# Fitting an antibody to a fungal inhibitor I9 domain

A phenylalanine sits at the end of a strand, just before a short turn, with other aromatic rings as near neighbours. It marks the site that this antibody Fv was designed against, on the inhibitor I9 domain of subtilisin-like protease 9 from Arthroderma otae. All structures and binding outcomes here were computed, not measured in an assay.

Target: SYIVVMKGAVTEAEFKDHQVWASRIHRRSKRDGAADGLDGLKTTFDFQGFKAYCGTFDKESIERITRSSDVDYVEADRVVKM

Starting antibody: VH: QVQLQESGPGLVKPSETLSLTCTVSGGSISRSFVFWGWIRQPPGKGLEWIGSIYHTGFASYNPSLKSRVTISVDTSKNQFSLKMNSMTAADTAVYYCAREELAYIPGSPHTPLAALDYWGQGTLVTVSS VL: QSALTQPPSVSGAPGQRVAISCTGSSANIGAGNYVHWYQQLPRTAPKLLIYGNSNRPSGVPDRFSGSQSGTSASLVITGLQPEDEADYFCQSEDNSLKATVFGTGTKVTVL

Here is the predicted structure of the unmutated complex.
């Protein structure tokens, strides 16, 4: 499980485009069998400019997501309270 | 359970800088999707949000105060702090620290909850010469 | 010019129903942002009373209820008790200010 935090300059439109892109990466990884049992992007947050999402991704997918120019950092092994 | 305690001077001279620290116990300041906030209340008046900070250093501020406020976090001490420059008599207030829980309701298209679920007891700061 | 407006005071006799309005705008409550309510007993810190428009934290009696419609929210206290005499504040997020905003506050007096 991972938490992906976006850079402060990322706009609402760019955040939505990123979410589509990240979901596509997951679907390709799942099609290839690497992401069995994983859900991809699950929950998004936009709070006072703090833009983030959580999800379950395989290692290759999350490494690719981390390299996105829109991503500030990725946190791992966190419990998201709902 | 999580407890928050404000500390700092109760008296500040006009034009000087207020410095307050909030110590978090019974839980980690480094918890995901939790913001740590400062709120103030002038005597007999309402609540005013000053700002909040995430454990990684991302901070948000009340636009009316932003030019003179800095919030910081020290995860190694499980503390976060408020600095407010150029204090005046109008800044006399009880200052609270609080935890802002960024919860999401599954199936809802709405924004995060952002509820202030734990508060410190508050500390009165008086600005006087 | 507060983003969320509440009546300054309301009163009721023990056992009665009182309601507190929280009037916002399209930038906050009307944007779909949740409303939370806080009870502040005399000389104490605020305590979370209602979150997410209508949810009660553990330990809050069911005589407290919240609702939201349009750009406004309401806190209702039924079966009013003397210990309910306190200040009550609503809170939401304002998208225009990118800030947390509190209501102007309401003093509840038990007659």

HC and LC denote the antibody's heavy and light chains, numbered sequentially along each chain. At the start, HC F33 lay against target I3, F45 and F50, both chains surrounded target F47, and hydrogen bonds reached target Q48, Y73, E75 and R78. Each candidate was made from, and compared with, the best design so far, called the parent.

## 1. HC S30Y, HC S32D and LC E93K

Set against the parent, this candidate had far inferior predicted binding. HC S30 and S32 had hydrogen-bonded to target R78 and E75, respectively, and LC E93 to target Q48. No reliable pose emerged, although an aspartate beside target E75 could plausibly have caused repulsion.

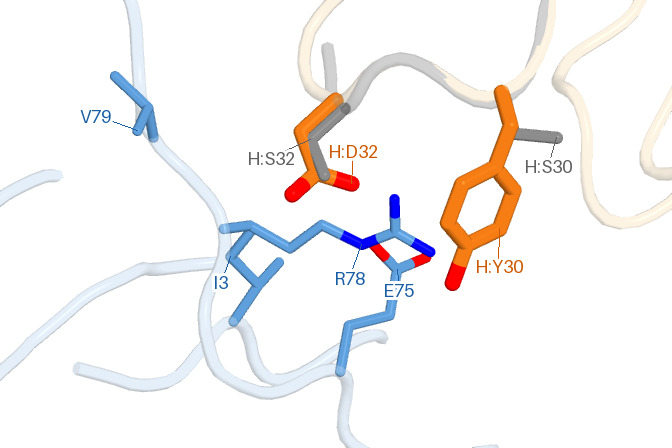
HC S32D and S30Y laid onto the parent's pose near target E75 and R78, with old side chains gray, new ones orange and target residues blue. In every panel, a dashed line is a polar contact in that particular model; only those that persist from model to model count as bonds in the text.

## 2. HC S60A and P112T

This pair was judged worse in predicted binding. HC A60 still touched target Q48 but lacked serine's hydrogen bond, while HC T112 kept proline's contact with target F45 and added F47. The missing hydroxyl at HC 60 was a plausible cost, though neither mutation was tested alone.

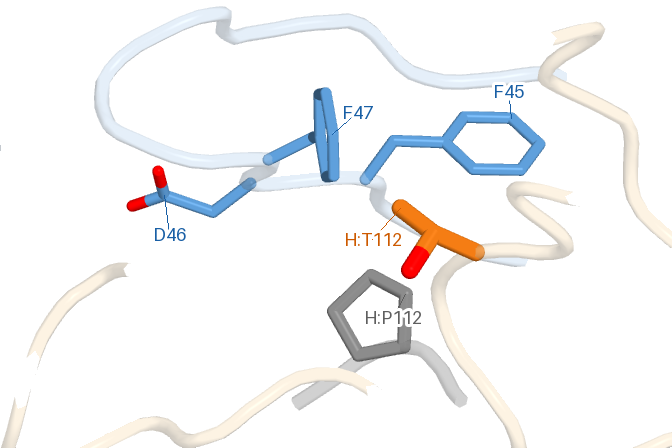
HC P112T beside target F45, D46 and F47.

## 3. HC S32G, F33I and T56V

With these mutations, modelled engagement of the target remained about the same. HC G32 and V56 gave up hydrogen bonds to target E75 and Y73. HC I33 kept target I3 and F45, trading its other contacts for C54, which suggested that an aromatic ring was dispensable there. The parent stayed.

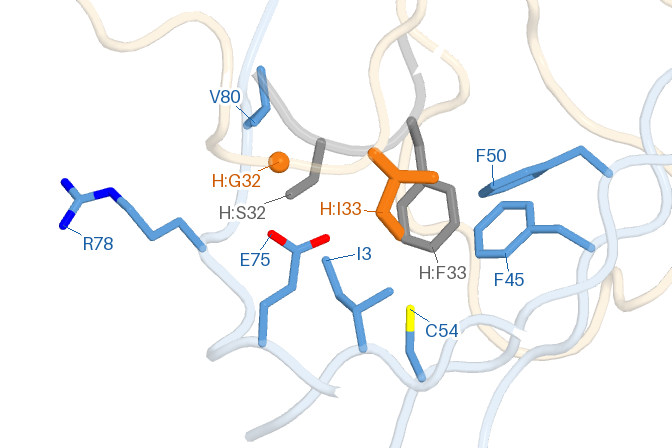
HC F33I and S32G among target I3, F45, C54 and E75.

## 4. HC F35T and S60K

After these changes, the complex was expected to form far less readily. HC F35 had rested against target F47 and F50, and HC S60 had hydrogen-bonded to target Q48. Losing the ring or crowding the turn with lysine might have been responsible, but the pose was too uncertain to tell.

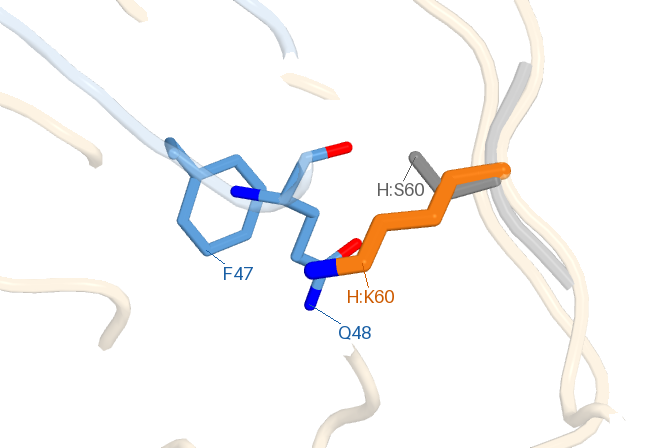
HC S60K laid onto the parent's pose beside target F47 and Q48.

## 5. HC S32R, L102A and P112D

The predicted effect of this trio was strongly negative. HC S32 had bonded to target E75, while HC L102 and P112 had covered target F47 and F45. The new pose was unreliable, but a shortened side chain and a carboxylate seemed poor partners for those rings.

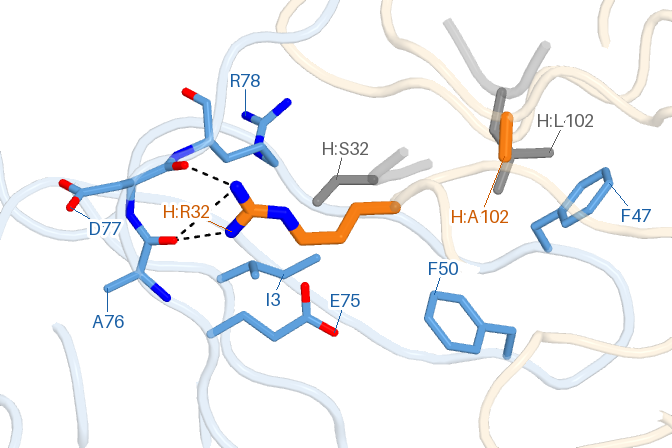
HC S32R and L102A with target F47, F50, E75 and R78.

## 6. HC S30Y, Y104F and A114S

These mutations neither helped nor hurt computed binding. HC position 30 lost its backbone bond to target R78, HC F104 reached target I3 as well as F45, and HC S114 stayed against target F47. The parent was retained. Tolerance of HC S30Y here suggested that candidate 1 had suffered from its other mutations.

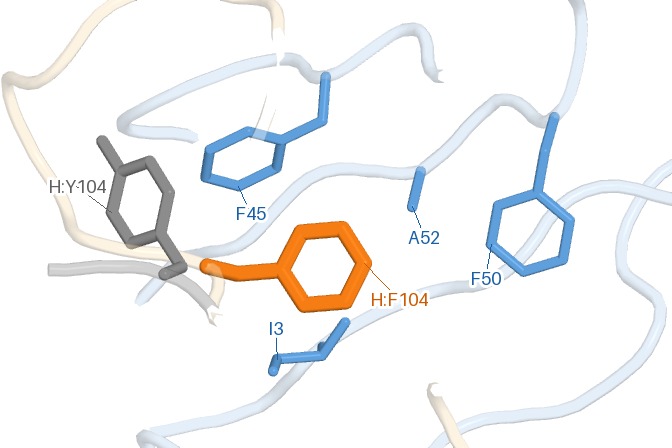
HC Y104F near target I3 and F45, with the parent laid onto the new pose.

## 7. HC F33R, F58Y and E100T

Compared with the parent, this candidate showed superior predicted binding. HC R33 lay along target I3, F45 and C54 and formed a salt bridge with D77. HC Y58, with its added hydroxyl, hydrogen-bonded to the target backbone at Q48, G49 and F50. HC T100 only grazed target F47, though removing a charge beside that ring may have helped.

The pose also shifted, bringing HC L102 onto target F45 and LC K98 onto target Q48. No single mutation could be credited, and all three were carried forward.

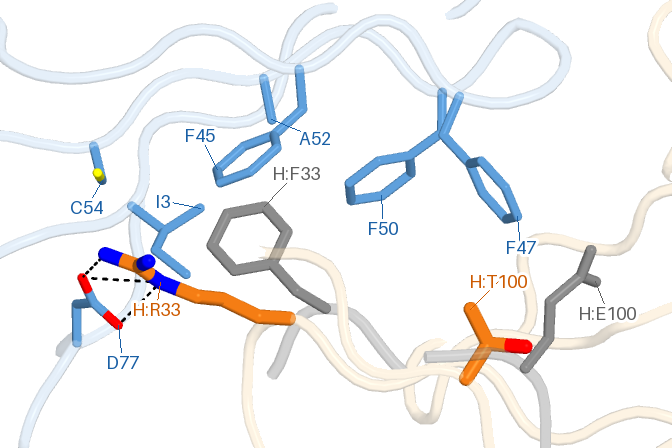
HC F33R and E100T with target I3, F45, F47 and D77.

## 8. HC L102I and Y104I

Predicted binding for this pair was judged worse. HC I102 exchanged target F45 for F50 while keeping F47, and HC I104 left target T43 for I3, F45 and F50. The antibody adopted a different pose, so the new hydrophobic contacts may have come at the expense of overall fit.

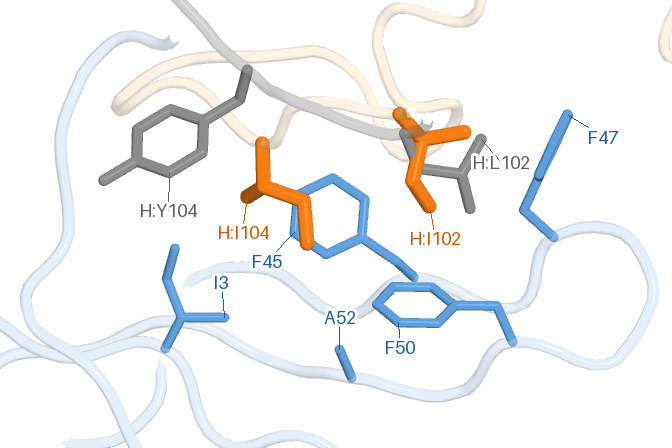
HC Y104I and L102I near target I3, F45, F47 and F50, with the parent laid onto the new pose.

## 9. HC R33L and H110N

Modelled engagement intensified with these mutations. HC L33 kept target I3 and F45 without the salt bridge, suggesting that nonpolar packing was enough there. HC N110 hydrogen-bonded to target T44, where histidine had made no lasting contact, and HC S32 regained its bond to target E75. This candidate became the parent.

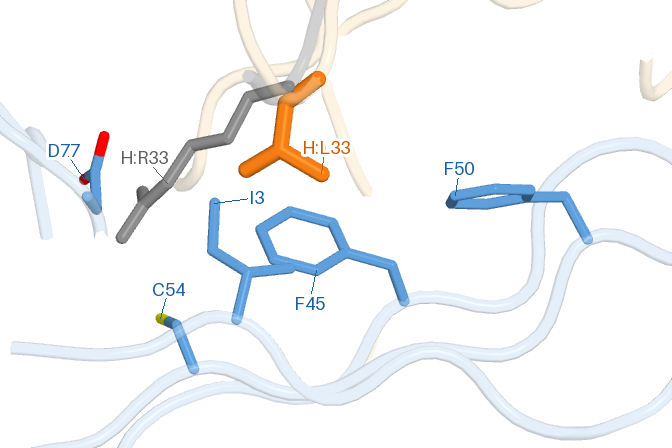
HC R33L among target I3, F45, C54 and D77.

## 10. HC P112R and LC T100V

With this pair, the complex was predicted to form much less readily. HC R112 lost proline's packing against target F45 and merely brushed D46. LC V100 touched target F47 but could not replace threonine's hydrogen bond to Q48. That target glutamine also lost packing from HC S60, and its new bond to the LC A99 backbone apparently did not compensate.

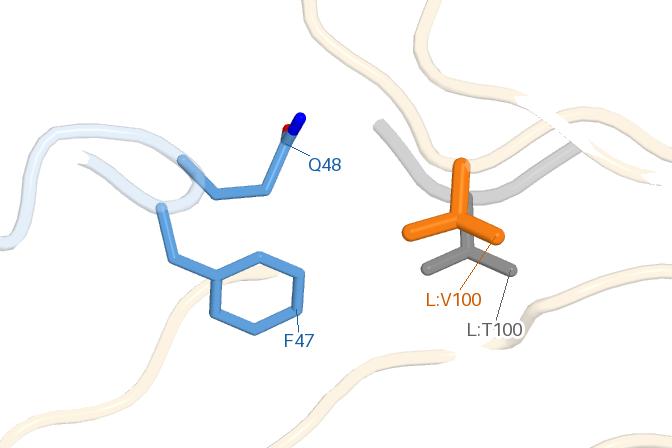
LC T100V beside target F47 and Q48.

## 11. HC S32I and Y104W

The computed effect of these mutations was negative. HC I32 traded the hydrogen bond to target E75 for contact with I3, and HC Y54 stopped packing against that glutamate. HC W104 kept target T43 but swapped M82 for F45. A less well satisfied target E75 was one possible cause.

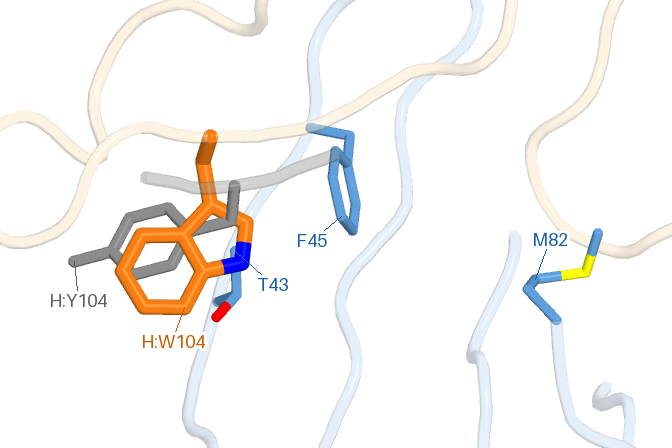
HC Y104W with target T43, F45 and M82.

## 12. HC F35V and Y104G

These substitutions badly hurt predicted binding. HC V35 reached target F47 but no longer F50, and HC G104 lost tyrosine's packing against target T43 and M82. HC Y54 and H55 switched their hydrogen bonds from target E75 to Y73. Removing both rings probably left the interface poorly filled.

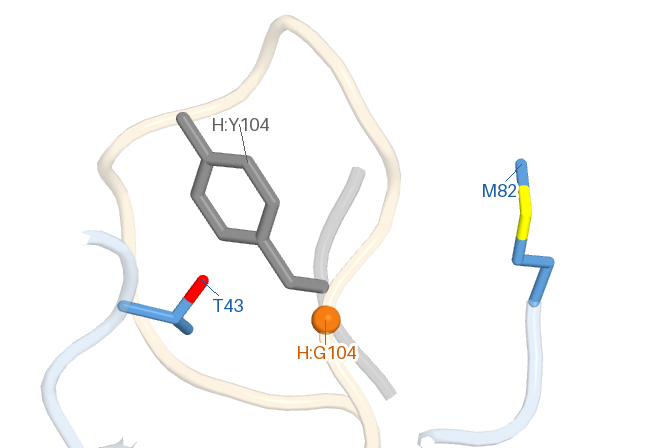
HC Y104G beside target T43 and M82.

## 13. HC A103S and P112T

Against the parent, this candidate's predicted binding was superior. HC S103 only skimmed target F45, K81 and M82, but HC T112 hydrogen-bonded to the backbone of target D46. HC P109 and N110 gained bonds to the target T44 backbone, and HC L102 reached target F50.

Unlike proline, threonine can donate hydrogen bonds, and it may have helped this loop, CDR-H3, settle along the target strand. HC P112T had also appeared in the poorer candidate 2, so its surroundings or accompanying mutation apparently mattered. Both mutations were kept.

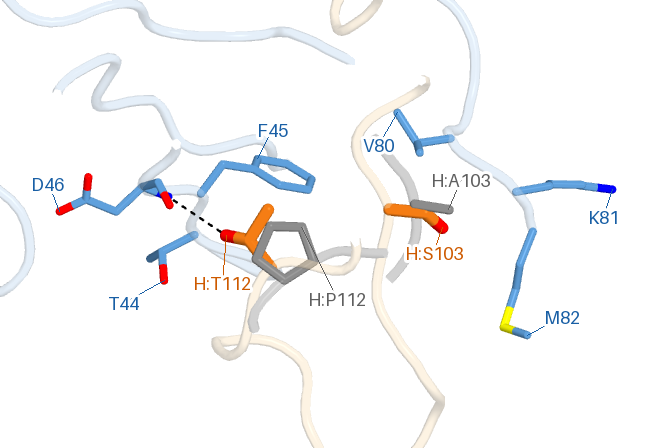
HC P112T and A103S with target T44, F45, D46 and M82.

## 14. HC P106E and T112P

This pair was rated worse in modelled binding. HC E106 lost a faint contact with target M82. With proline restored at HC 112, the bonds to the target backbone at D46 and T44 disappeared, as did HC L102's contact with target F50. That supported a role for threonine in aligning the loop.

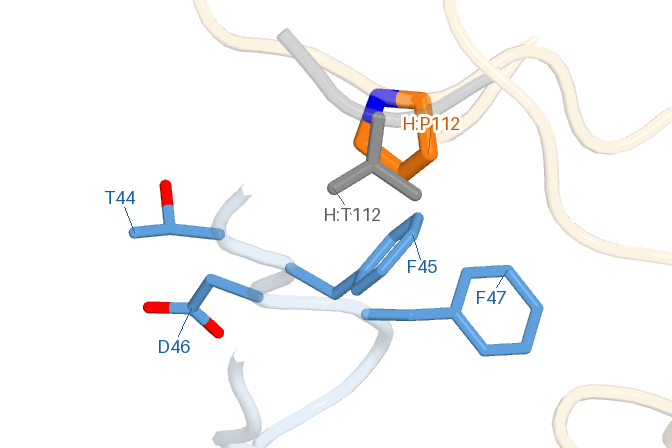
HC T112P alongside target T44, F45 and D46.

## 15. HC P106I and T112E

Predicted engagement waned with these changes. HC I106 found no stable partner. HC E112 lay against target F45 and D46, but the same backbone bonds and target F50 contact vanished. Losing threonine again seemed the likely cause, although this candidate and the previous one both also replaced HC P106.

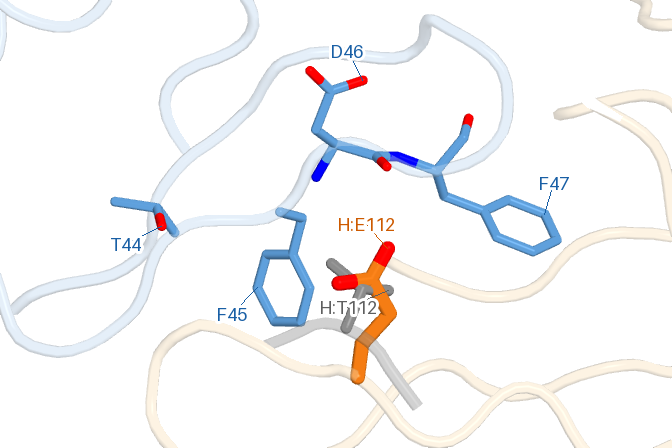
HC T112E alongside target T44, F45 and D46.

## The final design

Candidate 13 was the best overall, with a confidently modelled interface and far better predicted binding than the start. It carried HC F33L, F58Y, E100T, A103S, H110N and P112T.

Final antibody: VH: QVQLQESGPGLVKPSETLSLTCTVSGGSISRSLVFWGWIRQPPGKGLEWIGSIYHTGYASYNPSLKSRVTISVDTSKNQFSLKMNSMTAADTAVYYCARTELSYIPGSPNTTLAALDYWGQGTLVTVSS VL: QSALTQPPSVSGAPGQRVAISCTGSSANIGAGNYVHWYQQLPRTAPKLLIYGNSNRPSGVPDRFSGSQSGTSASLVITGLQPEDEADYFCQSEDNSLKATVFGTGTKVTVL

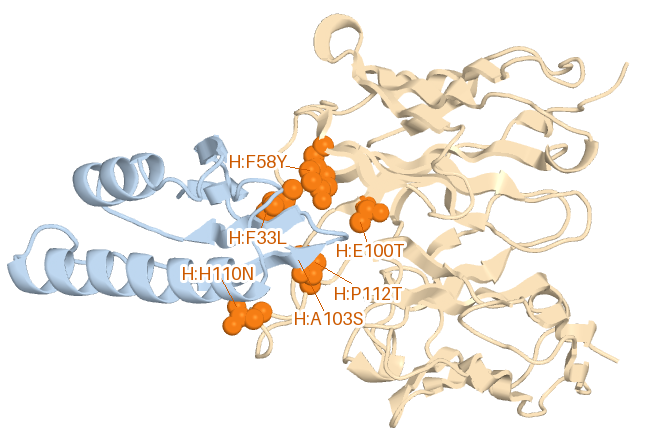
The whole final complex, with the target pale blue, the antibody pale orange and side chains that differ from the start as orange spheres.

## What this target wants

The predictions favored nonpolar cover for target I3, F45, F47 and F50, supplied by leucines at HC 33 and 102 and phenylalanine at HC 35. HC 33 accepted varied side chains, whereas both candidates that shrank HC 35 fared far worse.

Around that core, they favored hydrogen-bonding partners: HC Y58 for the target's Q48 to F50 backbone, HC N110 and T112 for its T44 to D46 strand, HC S60 with LC E93 and T100 for target Q48, and HC S32, Y54 and H55 for target E75.

Because mutations came in groups, the cautions were inferences too. The predictions argued against charge at HC 112, stripping hydrogen bonds from target Q48, and removing the aromatic rings at HC 35 or 104.